Researcher: The target is a DUF4160 domain-containing protein from Cytophagales: MFSSFDGIRIYIYPRDHNPPHFHVYYAEYEALIDIRTLEIIAGNLPGKQAKRVQKWAILLQDELLNEFIRLQQP

The starting binder is an antibody Fv: VH: EVQLVESGGGLVQPGRSLRLSCAASGFTFSNSTMHWVRQAPGKGLEWVSGINSLGIPLGYADSVKGRFTISRDNAKNSLYLQMNSLRAEDTALYYCAKATVTPFGISLLREVWGQGTMVTVSS VL: DIQMTQSPSSVSASVGDRVTITCRATQGILNYLAWYQQKPGKAPKLLIYAASSLQSGVPSRFSGSGSGTDFTLTISSLQPEDFATYYCQQDLTIPMTFGGGTKVEIK

Here is the predicted structure of the unmutated complex.
């Protein structure tokens, strides 16, 4: 787990696919968000939680990207 | 047909401001990540800034940070670049570009480009 | 920031020649590299994304290879319409950065 807040859980997995992304879980919802653009690229989130995640992620893009890159290394 | 049309360029003195616009048509603008890319005469390409579908800036090139502001108006299908404190080195053709979202989720930045609008900063 | 170095800066070639252009990143970018073609007076056109994936509508004589820091664009048999300037770009990190360009000219 990369982070957790307000019932939202953020994961970055090893050996994951392109583009650079993180996984978001909230209740029964799951979404994949592109680290570079912060667009939802798969799944969905309620609008409030999507905004909350994007506002959080813009402050941490470098950290998210560094962790994604680290986890794709052998 | 996807179209991007830039406007607002011109000749201005150093220290002045300009606002560039990009009018978009032929796609759902409100779902797209947008970019500004510039090219000084006879030189290479430089990414200036980008903005996501919700109006959150992706960031700015170091050369323009603090002076330029990217924004969008989804109701008007328009992208903007506010350029303050212009310098001679800002002289360039400014392109608007649309990112492409593929079924695989790869964000292919700058698949569709406008024709550019020329900004000349000179005394 | 990640800097991209392209070589050569220019190449003179004949129709039918194999042309190879290289691009090097200052740090690892996995496969997050794109290649663009630009003809005089025109906007750039995307050729290759993800280092080796051919954009729709791009002729199969164009190919890309590489990963990490070293990348190559190859034109297997140069055609008259391929005389242009070619740019690489990393799209892993913000700010996204371009190589300096390679001008391909007819010999």
């Amino acid at each position: 787990m990369f982070s957790s807040f307000d019932g939202i859980r953020i994961y970055i997995y090893p050996r994951d696919h392109n583009p650079p992304h993180f996984h978001v879980y909230y209740a029964e919802y799951e979404a994949l968000i592109d680290i570079r653009t912060l667009e939802i690229i798969a799944g969905n989130l309620p609008g409030k939680q999507a905004k909350r995640v994007q506002k959080w992620a813009i402050l941490l893009q470098d950290e998210l990207l560094n962790e994604f890159i680290r986890l794709q290394q052998p | 047909e996807v179209q991007l049309v830039e406007s607002g360029g011109g000749l201005v003195q150093p220290g002045r401001s300009l606002r560039l616009s990009c009018a978009a048509s032929g796609f759902t603008f409100s779902n797209s990540t947008m970019h500004w890319v510039r090219q000084a005469p006879g030189k290479g390409l430089e990414w200036v800034s980008g903005i996501n579908s919700l109006g959150i800036p992706l960031g700015y090139a170091d050369s323009v940070k603090g002076r330029f502001t990217i924004s969008r108006d989804n109701a008007k299908n328009s992208l903007y670049l506010q350029m303050n404190s212009l310098r001679a080195e800002d002289t360039a053709l400014y392109y608007c570009a649309k990112a492409t979202v593929t079924p695989f989720g790869i964000s292919l930045l700058r698949e569709v480009w406008g024709q550019g609008t020329m900004v000349t900063v000179s005394s | 920031d990640i800097q991209m170095t392209q070589s050569p800066s220019s190449v003179s070639a004949s129709v039918g020649d194999r042309v190879t252009i290289t691009c090097r990143a200052t740090q690892g970018i996995l496969n997050y590299l794109a290649w663009y073609q630009q003809k005089p007076g025109k906007a750039p056109k995307l050729l290759i994304y993800a280092a080796s994936s051919l954009q729709s509508g791009v002729p199969s004589r164009f190919s890309g290879s590489g990963s990490g820091t070293d990348f190559t664009l190859t034109i297997s048999s140069l055609q008259p319409e391929d005389f242009a300037t070619y740019y690489c770009q990393q799209d892993l990190t913000i700010p996204m950065t371009f190589g300096g360009g390679t001008k391909v000219e007819i010999k």

Where do they meet?

Modeller: Every structure and binding outcome here is computed rather than measured. HC and LC mark the binder's heavy and light chains, numbered sequentially rather than by an antibody scheme; unprefixed residues are the target's.

The site is mostly loops. HC Thr33 and HC Ser53 hydrogen-bond to Glu39, HC Asn52 bonds to the Thr37 backbone, and LC Asp91 pairs with Arg36. CDR-L1 covers Asn18 to Pro20. In the target's helices, CDR-H2 meets Gln54 and Ile58, while CDR-L3 meets Leu65 and Ile69.

Researcher: Would swapping the starting design for the LC N31H variant improve our hit?

Modeller: No, it is predicted to be a lateral move. LC Asn31 in CDR-L1 hydrogen-bonds to Asn18, whereas histidine only grazes it, so that bond seems dispensable. The starting design stays.

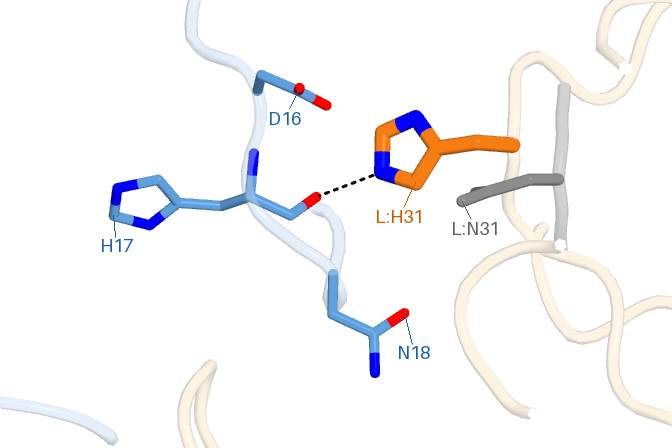
LC N31H beside Asp16, His17 and Asn18, with the old side chain gray, the new one orange and target residues blue. Dashes in these pictures mark polar contacts in a single prediction; the text goes by what most predictions agree on, which may be fewer bonds.

Researcher: In what direction, if any, would HC N31D, HC L54P and LC Y32I move binding?

Modeller: Downward, in the prediction, with no reliable placement of the binder. HC Asn31 in CDR-H1 has no lasting contact, but HC Leu54 rests against Gln54, and LC Tyr32 bonds to Asn18 while covering Pro19 and Pro20. Losing that ring or constraining CDR-H2 with proline could hurt, though the effects cannot be separated.

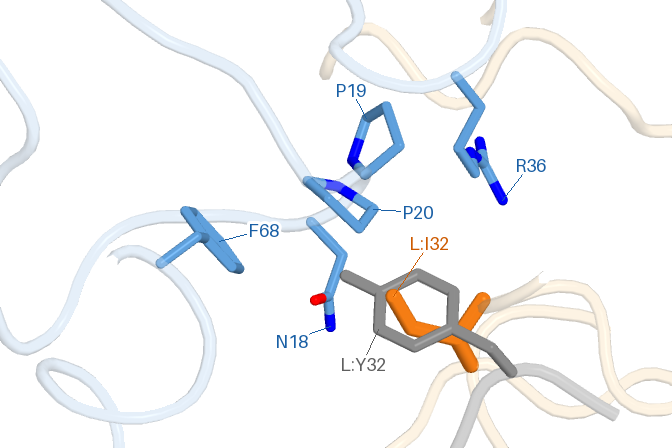
LC Y32I with Asn18, Pro19, Pro20, Arg36 and Phe68.

Researcher: Where does HC L54F stand relative to the starting design?

Modeller: Ahead in predicted binding, so it is carried forward. Phenylalanine keeps leucine's contact with Gln54, and its CDR-H2 neighbour HC Ile56 now meets Gln54 too. The loop may settle more snugly against the helix.

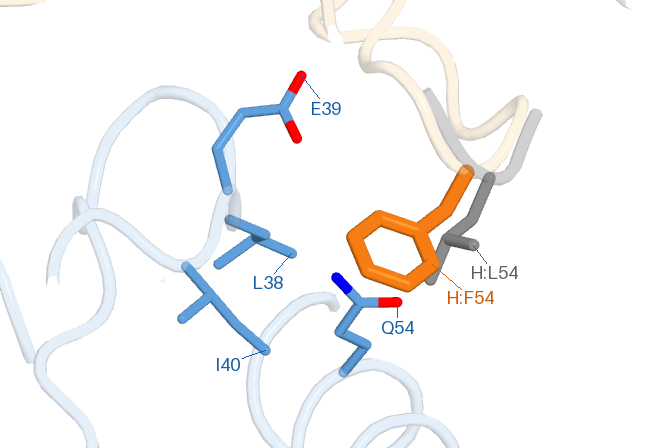
HC L54F with Leu38, Glu39, Ile40 and Gln54.

Researcher: Would HC S53K make the binder better?

Modeller: Probably not; it looks far worse in the prediction and is dropped. HC Ser53 in CDR-H2 hydrogen-bonds to Glu39 through both backbone and side chain. With lysine, no dependable pose emerges. Its charge complements glutamate, but it is probably too long to reproduce that close geometry.

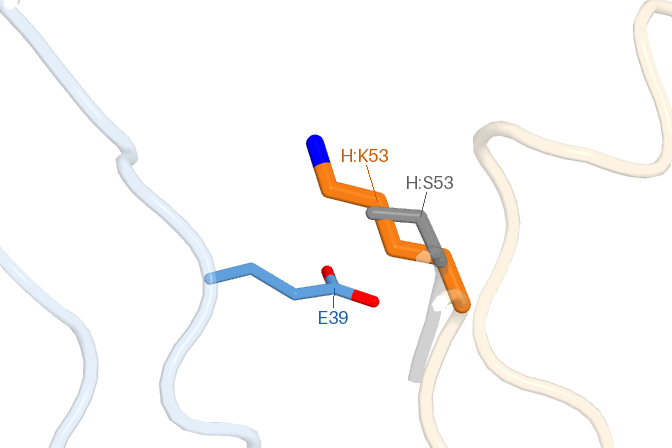
HC S53K beside Glu39.

Researcher: Is the HC R110L variant predicted to be the better binder here?

Modeller: Yes, predicted better, and the change joins HC L54F. Neither arginine nor leucine at this CDR-H3 position steadily touches the target. Elsewhere, HC Ile56 loses its packing against Ile58, and LC Asp91 loses its salt bridge to Arg36. The contacts do not explain the gain.

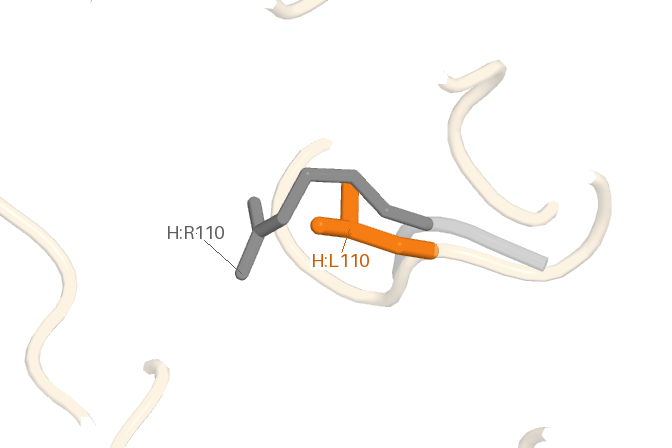
HC R110L, with no target residue near enough to draw.

Researcher: Would adding HC I106P to the best design so far improve our hit?

Modeller: No, the prediction is a sideways step, so it is not kept. HC Ile106 in CDR-H3 only brushes Arg36, and proline makes no lasting contact, while the LC Leu92 backbone gains a bond to Arg36. The isoleucine apparently contributes little.

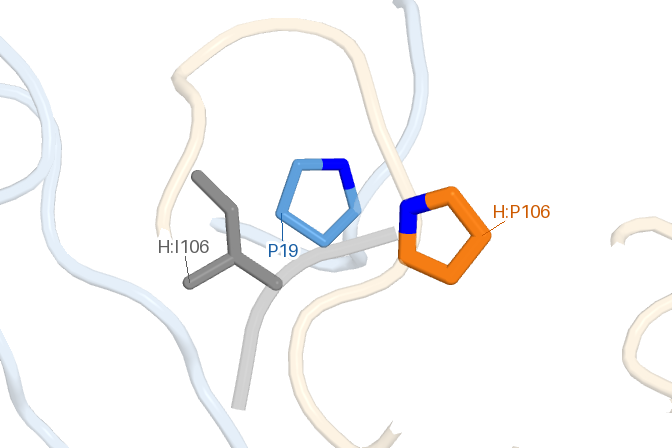
HC I106P near Pro19, with the old binder overlaid on the new pose.

Researcher: Which way, if any, would HC F54N move binding?

Modeller: Predicted binding stays put, and phenylalanine remains. In the best design so far, its ring lies against Ile40 and Gln54; the smaller, polar asparagine scarcely reaches Gln54. The LC Leu92 backbone gains a bond to Arg36, which might compensate. Still, bulk alone cannot explain phenylalanine's earlier advantage over leucine.

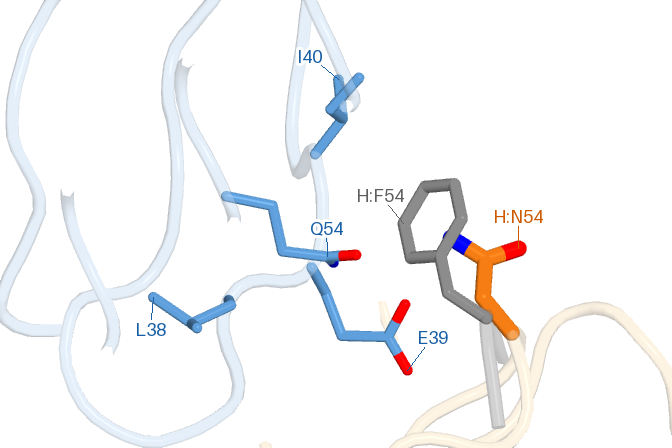
HC F54N with Leu38, Glu39, Ile40 and Gln54.

Researcher: Where does HC S107H stand against the best design so far?

Modeller: Level with it in modelled binding, so serine stays. HC Ser107 in CDR-H3 lightly touches Asp34, Arg36 and Thr37, and histidine skims only Arg36. Trading such marginal contacts seems to matter little.

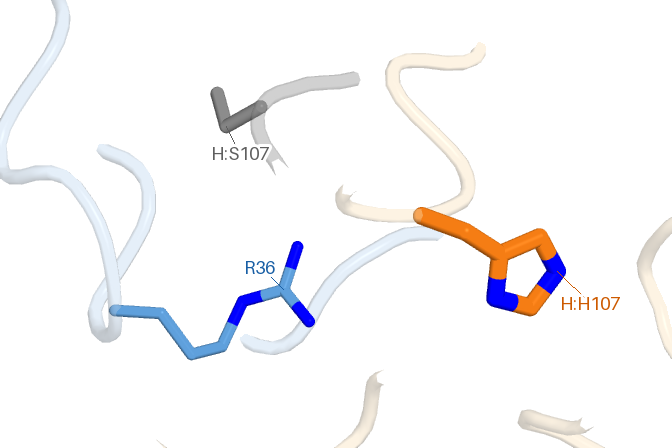
HC S107H near Arg36, with the old binder overlaid on the new pose.

Researcher: Would HC F54Y, HC F104W and HC L108S together make the binder better?

Modeller: Probably not; the prediction looks worse. HC Tyr54 keeps the packing against Gln54 but not Ile40. In CDR-H3, HC Trp104 meets His17, where phenylalanine grazes Asn18 and Pro19, and HC Ser108 gives up leucine's packing against Arg36. HC Ile56 regains Ile58, and the LC Asp91 salt bridge returns. The lost nonpolar contacts may outweigh these gains, but no single change can be blamed.

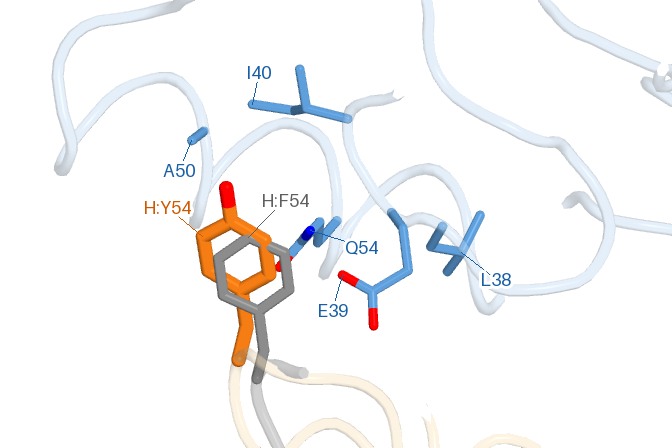
HC F54Y with Leu38, Glu39, Ile40, Ala50 and Gln54.

Researcher: Is LC L92D predicted to give the better binder?

Modeller: No, predicted far worse. LC Leu92 in CDR-L3 sits against helical Ile69, and the aspartate variant cannot be placed with confidence. Burying a charge beside this hydrophobic patch probably costs water interactions that nothing replaces.

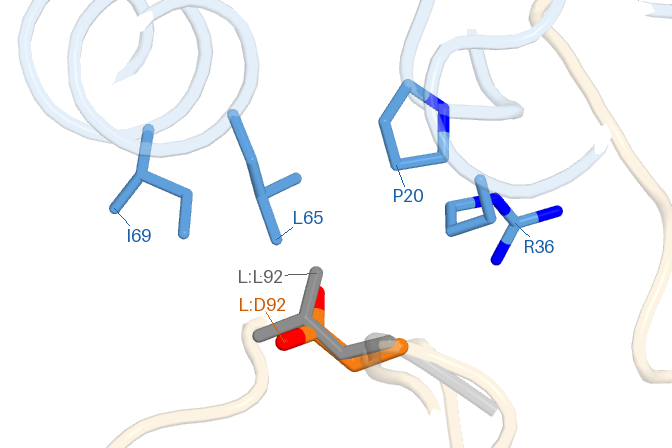
LC L92D overlaid on the earlier design's pose, with Pro20, Arg36, Leu65 and Ile69.

Researcher: Would switching to a variant with HC S53N, HC L58F and LC D91S improve our hit?

Modeller: No, it is a predicted setback. HC Asn53 loses serine's hydrogen bonds to Glu39. HC Phe58 in CDR-H2 adds Arg36 to leucine's contact with Thr37, and LC Ser91 in CDR-L3 keeps the backbone bond to Arg36, though without aspartate's charge. The loss at Glu39 is a plausible cause, consistent with HC S53K, but is not isolated here.

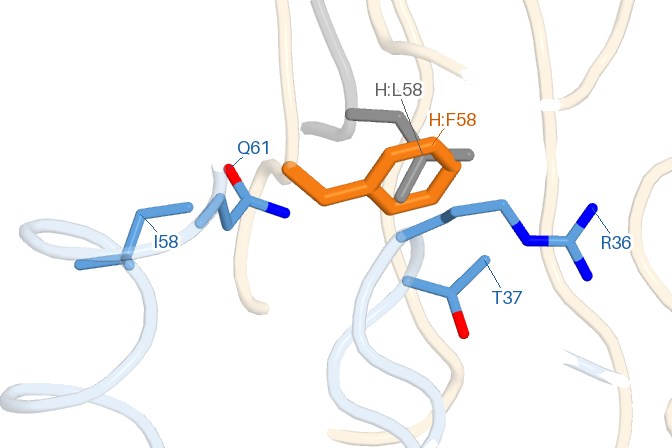
HC L58F with Arg36, Thr37, Ile58 and Gln61.

Researcher: In what direction, if any, would HC L108Y move binding?

Modeller: Downward, as modelled, so leucine stays. Tyrosine lies against Arg36 as leucine does and adds a hydrogen bond to its backbone. HC Asn52 also gains a bond to Gln54, and HC Ile56 meets Ile58. These contacts leave the decline unexplained, and show that extra interactions need not help.

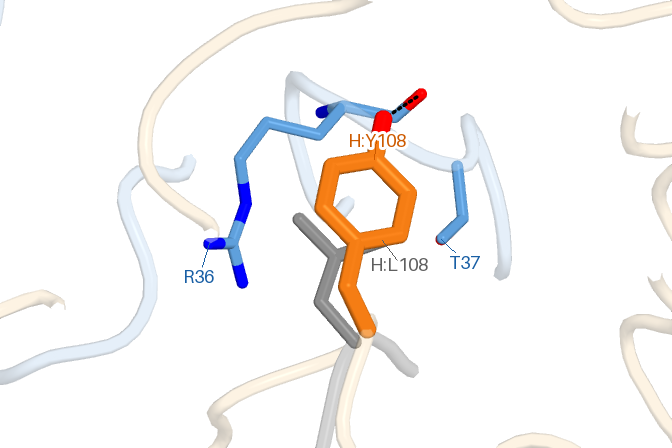
HC L108Y beside Arg36 and Thr37.

Researcher: Where does a variant with HC F104N, LC Y32G and LC L92I stand?

Modeller: Behind the best design so far in predicted binding. HC Asn104 brushes Asn18 and Pro19 much as phenylalanine does. LC Gly32 lacks tyrosine's bond to Asn18 and its packing over Asn18 and Pro20, while LC Ile92 meets Pro20 instead of Ile69. Aromatic rings sit well against proline, so the missing tyrosine is a suspect, as is the lost Ile69 contact.

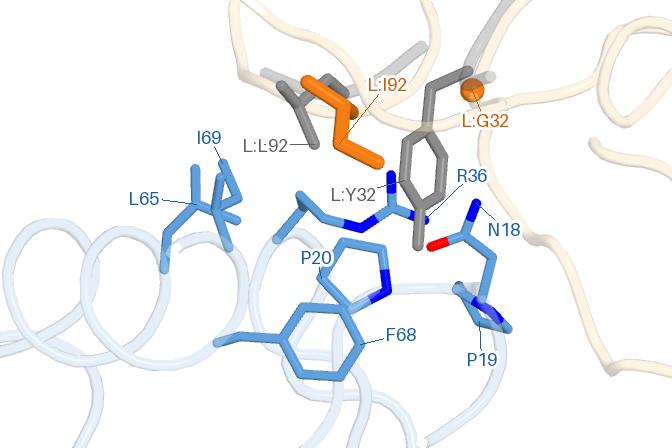
LC L92I and LC Y32G with Asn18, Pro19, Pro20, Leu65, Phe68 and Ile69.

Researcher: Would LC L92T make the binder better?

Modeller: Probably not; its predicted binding looks far worse. Leucine's packing against Ile69 gives way to glancing contacts with Arg36, Leu65 and Ile69. Threonine is uncharged yet fares badly like aspartate, suggesting that this position needs leucine's nonpolar reach.

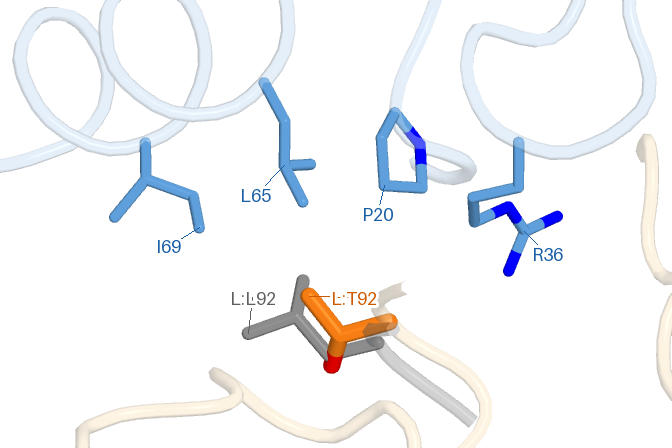
LC L92T with Pro20, Arg36, Leu65 and Ile69.

Researcher: Is a variant with HC I56K, LC D91R and LC I94G predicted to be the better binder?

Modeller: No, predicted far worse, with no trustworthy pose. Before the changes, HC Ile56 skims Gln54 and Ile58, the LC Asp91 backbone bonds to Arg36, and LC Ile94 brushes that same arginine. A new positive charge could repel Arg36, and glycine could loosen CDR-L3, but the lysine may contribute too.

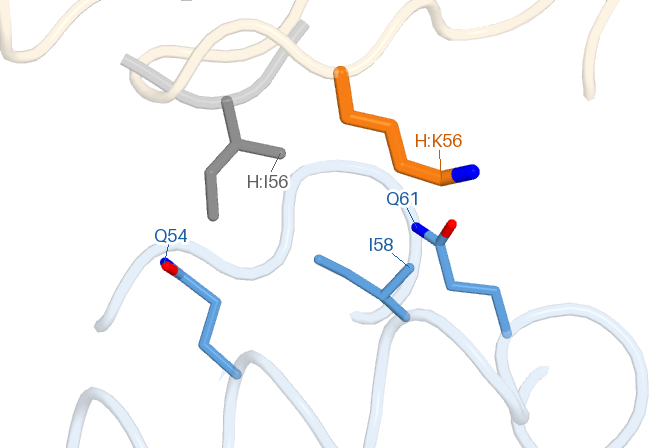
HC I56K with Gln54, Ile58 and Gln61.

Researcher: Would adopting HC F104Y, HC I106P and HC L109V improve our hit?

Modeller: Yes, it is a predicted improvement, and all three CDR-H3 changes are carried forward. HC Tyr104 rests against His17, replacing phenylalanine's faint contacts with Asn18 and Pro19. HC Pro106 loses isoleucine's brush with Arg36, and HC position 109 has no steady contact before or after. Nearby, the HC Pro103 backbone gains a bond to His17, and HC Ser107 settles against Pro19. The loop may adopt a better-fitting shape. HC I106P alone is neutral, and neither other change is isolated, so the credit goes to the set.

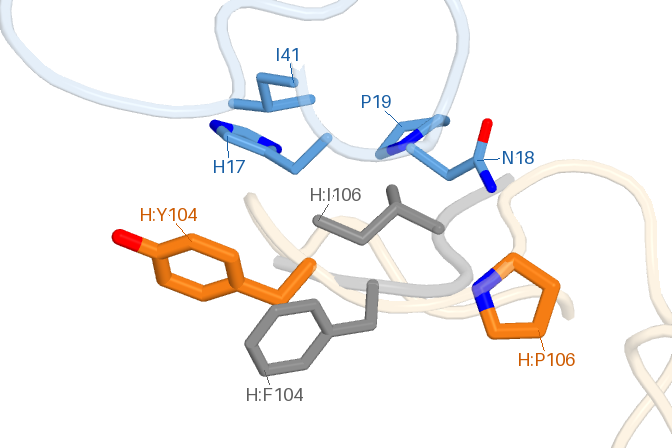
HC F104Y and HC I106P with His17, Asn18, Pro19 and Ile41.

Researcher: Which way, if any, would HC P103F, HC Y104I and HC G105N move binding?

Modeller: Steeply downward in the prediction, so they are not kept. HC Phe103 meets His17 and Leu32 but loses proline's backbone bond to His17. HC Ile104 loses tyrosine's His17 contact, and HC Asn105 loses glycine's light touch on Asn18 and Pro19. HC Val101 shifts from Glu39 to Pro19, HC Pro106 moves onto Asn18 and Pro19, and HC Ser107 loses both Pro19 and a bond to Asp34. CDR-H3 appears to rearrange, perhaps because proline and glycine help set its turn.

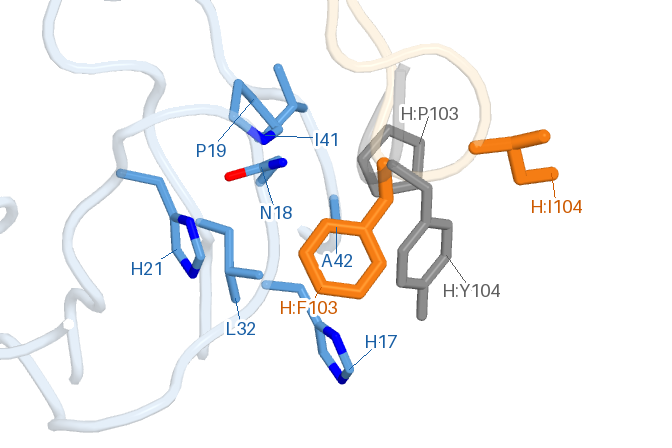
HC P103F and HC Y104I with His17, Asn18, Pro19, Leu32 and Ile41.

Researcher: Which design comes out best overall?

Modeller: The one carrying HC L54F, HC F104Y, HC I106P, HC L109V and HC R110L, with LC unchanged. It is predicted to bind far better than the start, and its modelled interface is confident. Its sequence is: VH: EVQLVESGGGLVQPGRSLRLSCAASGFTFSNSTMHWVRQAPGKGLEWVSGINSFGIPLGYADSVKGRFTISRDNAKNSLYLQMNSLRAEDTALYYCAKATVTPYGPSLVLEVWGQGTMVTVSS VL: DIQMTQSPSSVSASVGDRVTITCRATQGILNYLAWYQQKPGKAPKLLIYAASSLQSGVPSRFSGSGSGTDFTLTISSLQPEDFATYYCQQDLTIPMTFGGGTKVEIK

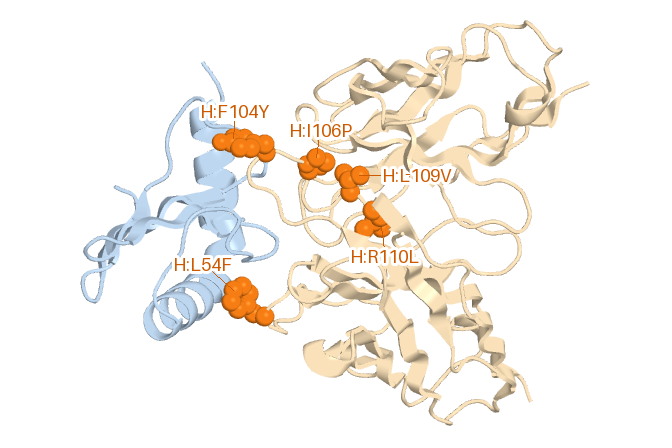
The whole final complex, with the target pale blue, the binder pale orange and side chains that differ from the start as orange spheres.

Researcher: What does this target want from a binder?

Modeller: The predictions favor compact hydrogen-bonding partners for Glu39, especially HC Ser53 alongside HC Thr33, and hydrophobic LC Leu92 against Ile69. They also favor HC Leu108 against Arg36. Less directly, since the evidence comes from combined changes, they favor aromatic LC Tyr32 over Asn18 and Pro20, and a CDR-H3 that presents HC Pro103 and HC Tyr104 to His17. Leucine is preferred to arginine at HC 110 despite making no steady contact.

There is some latitude at HC 54, where asparagine matches phenylalanine, and at LC 31 and HC 107, which accept histidine in the backgrounds tried. The predictions argue against longer side chains at HC 53, short polar ones at LC 92 and tyrosine at HC 108. They also disfavor combinations that strip the ring from LC 32, put positive charge beside Arg36, or replace the proline, tyrosine and glycine at HC 103 to 105.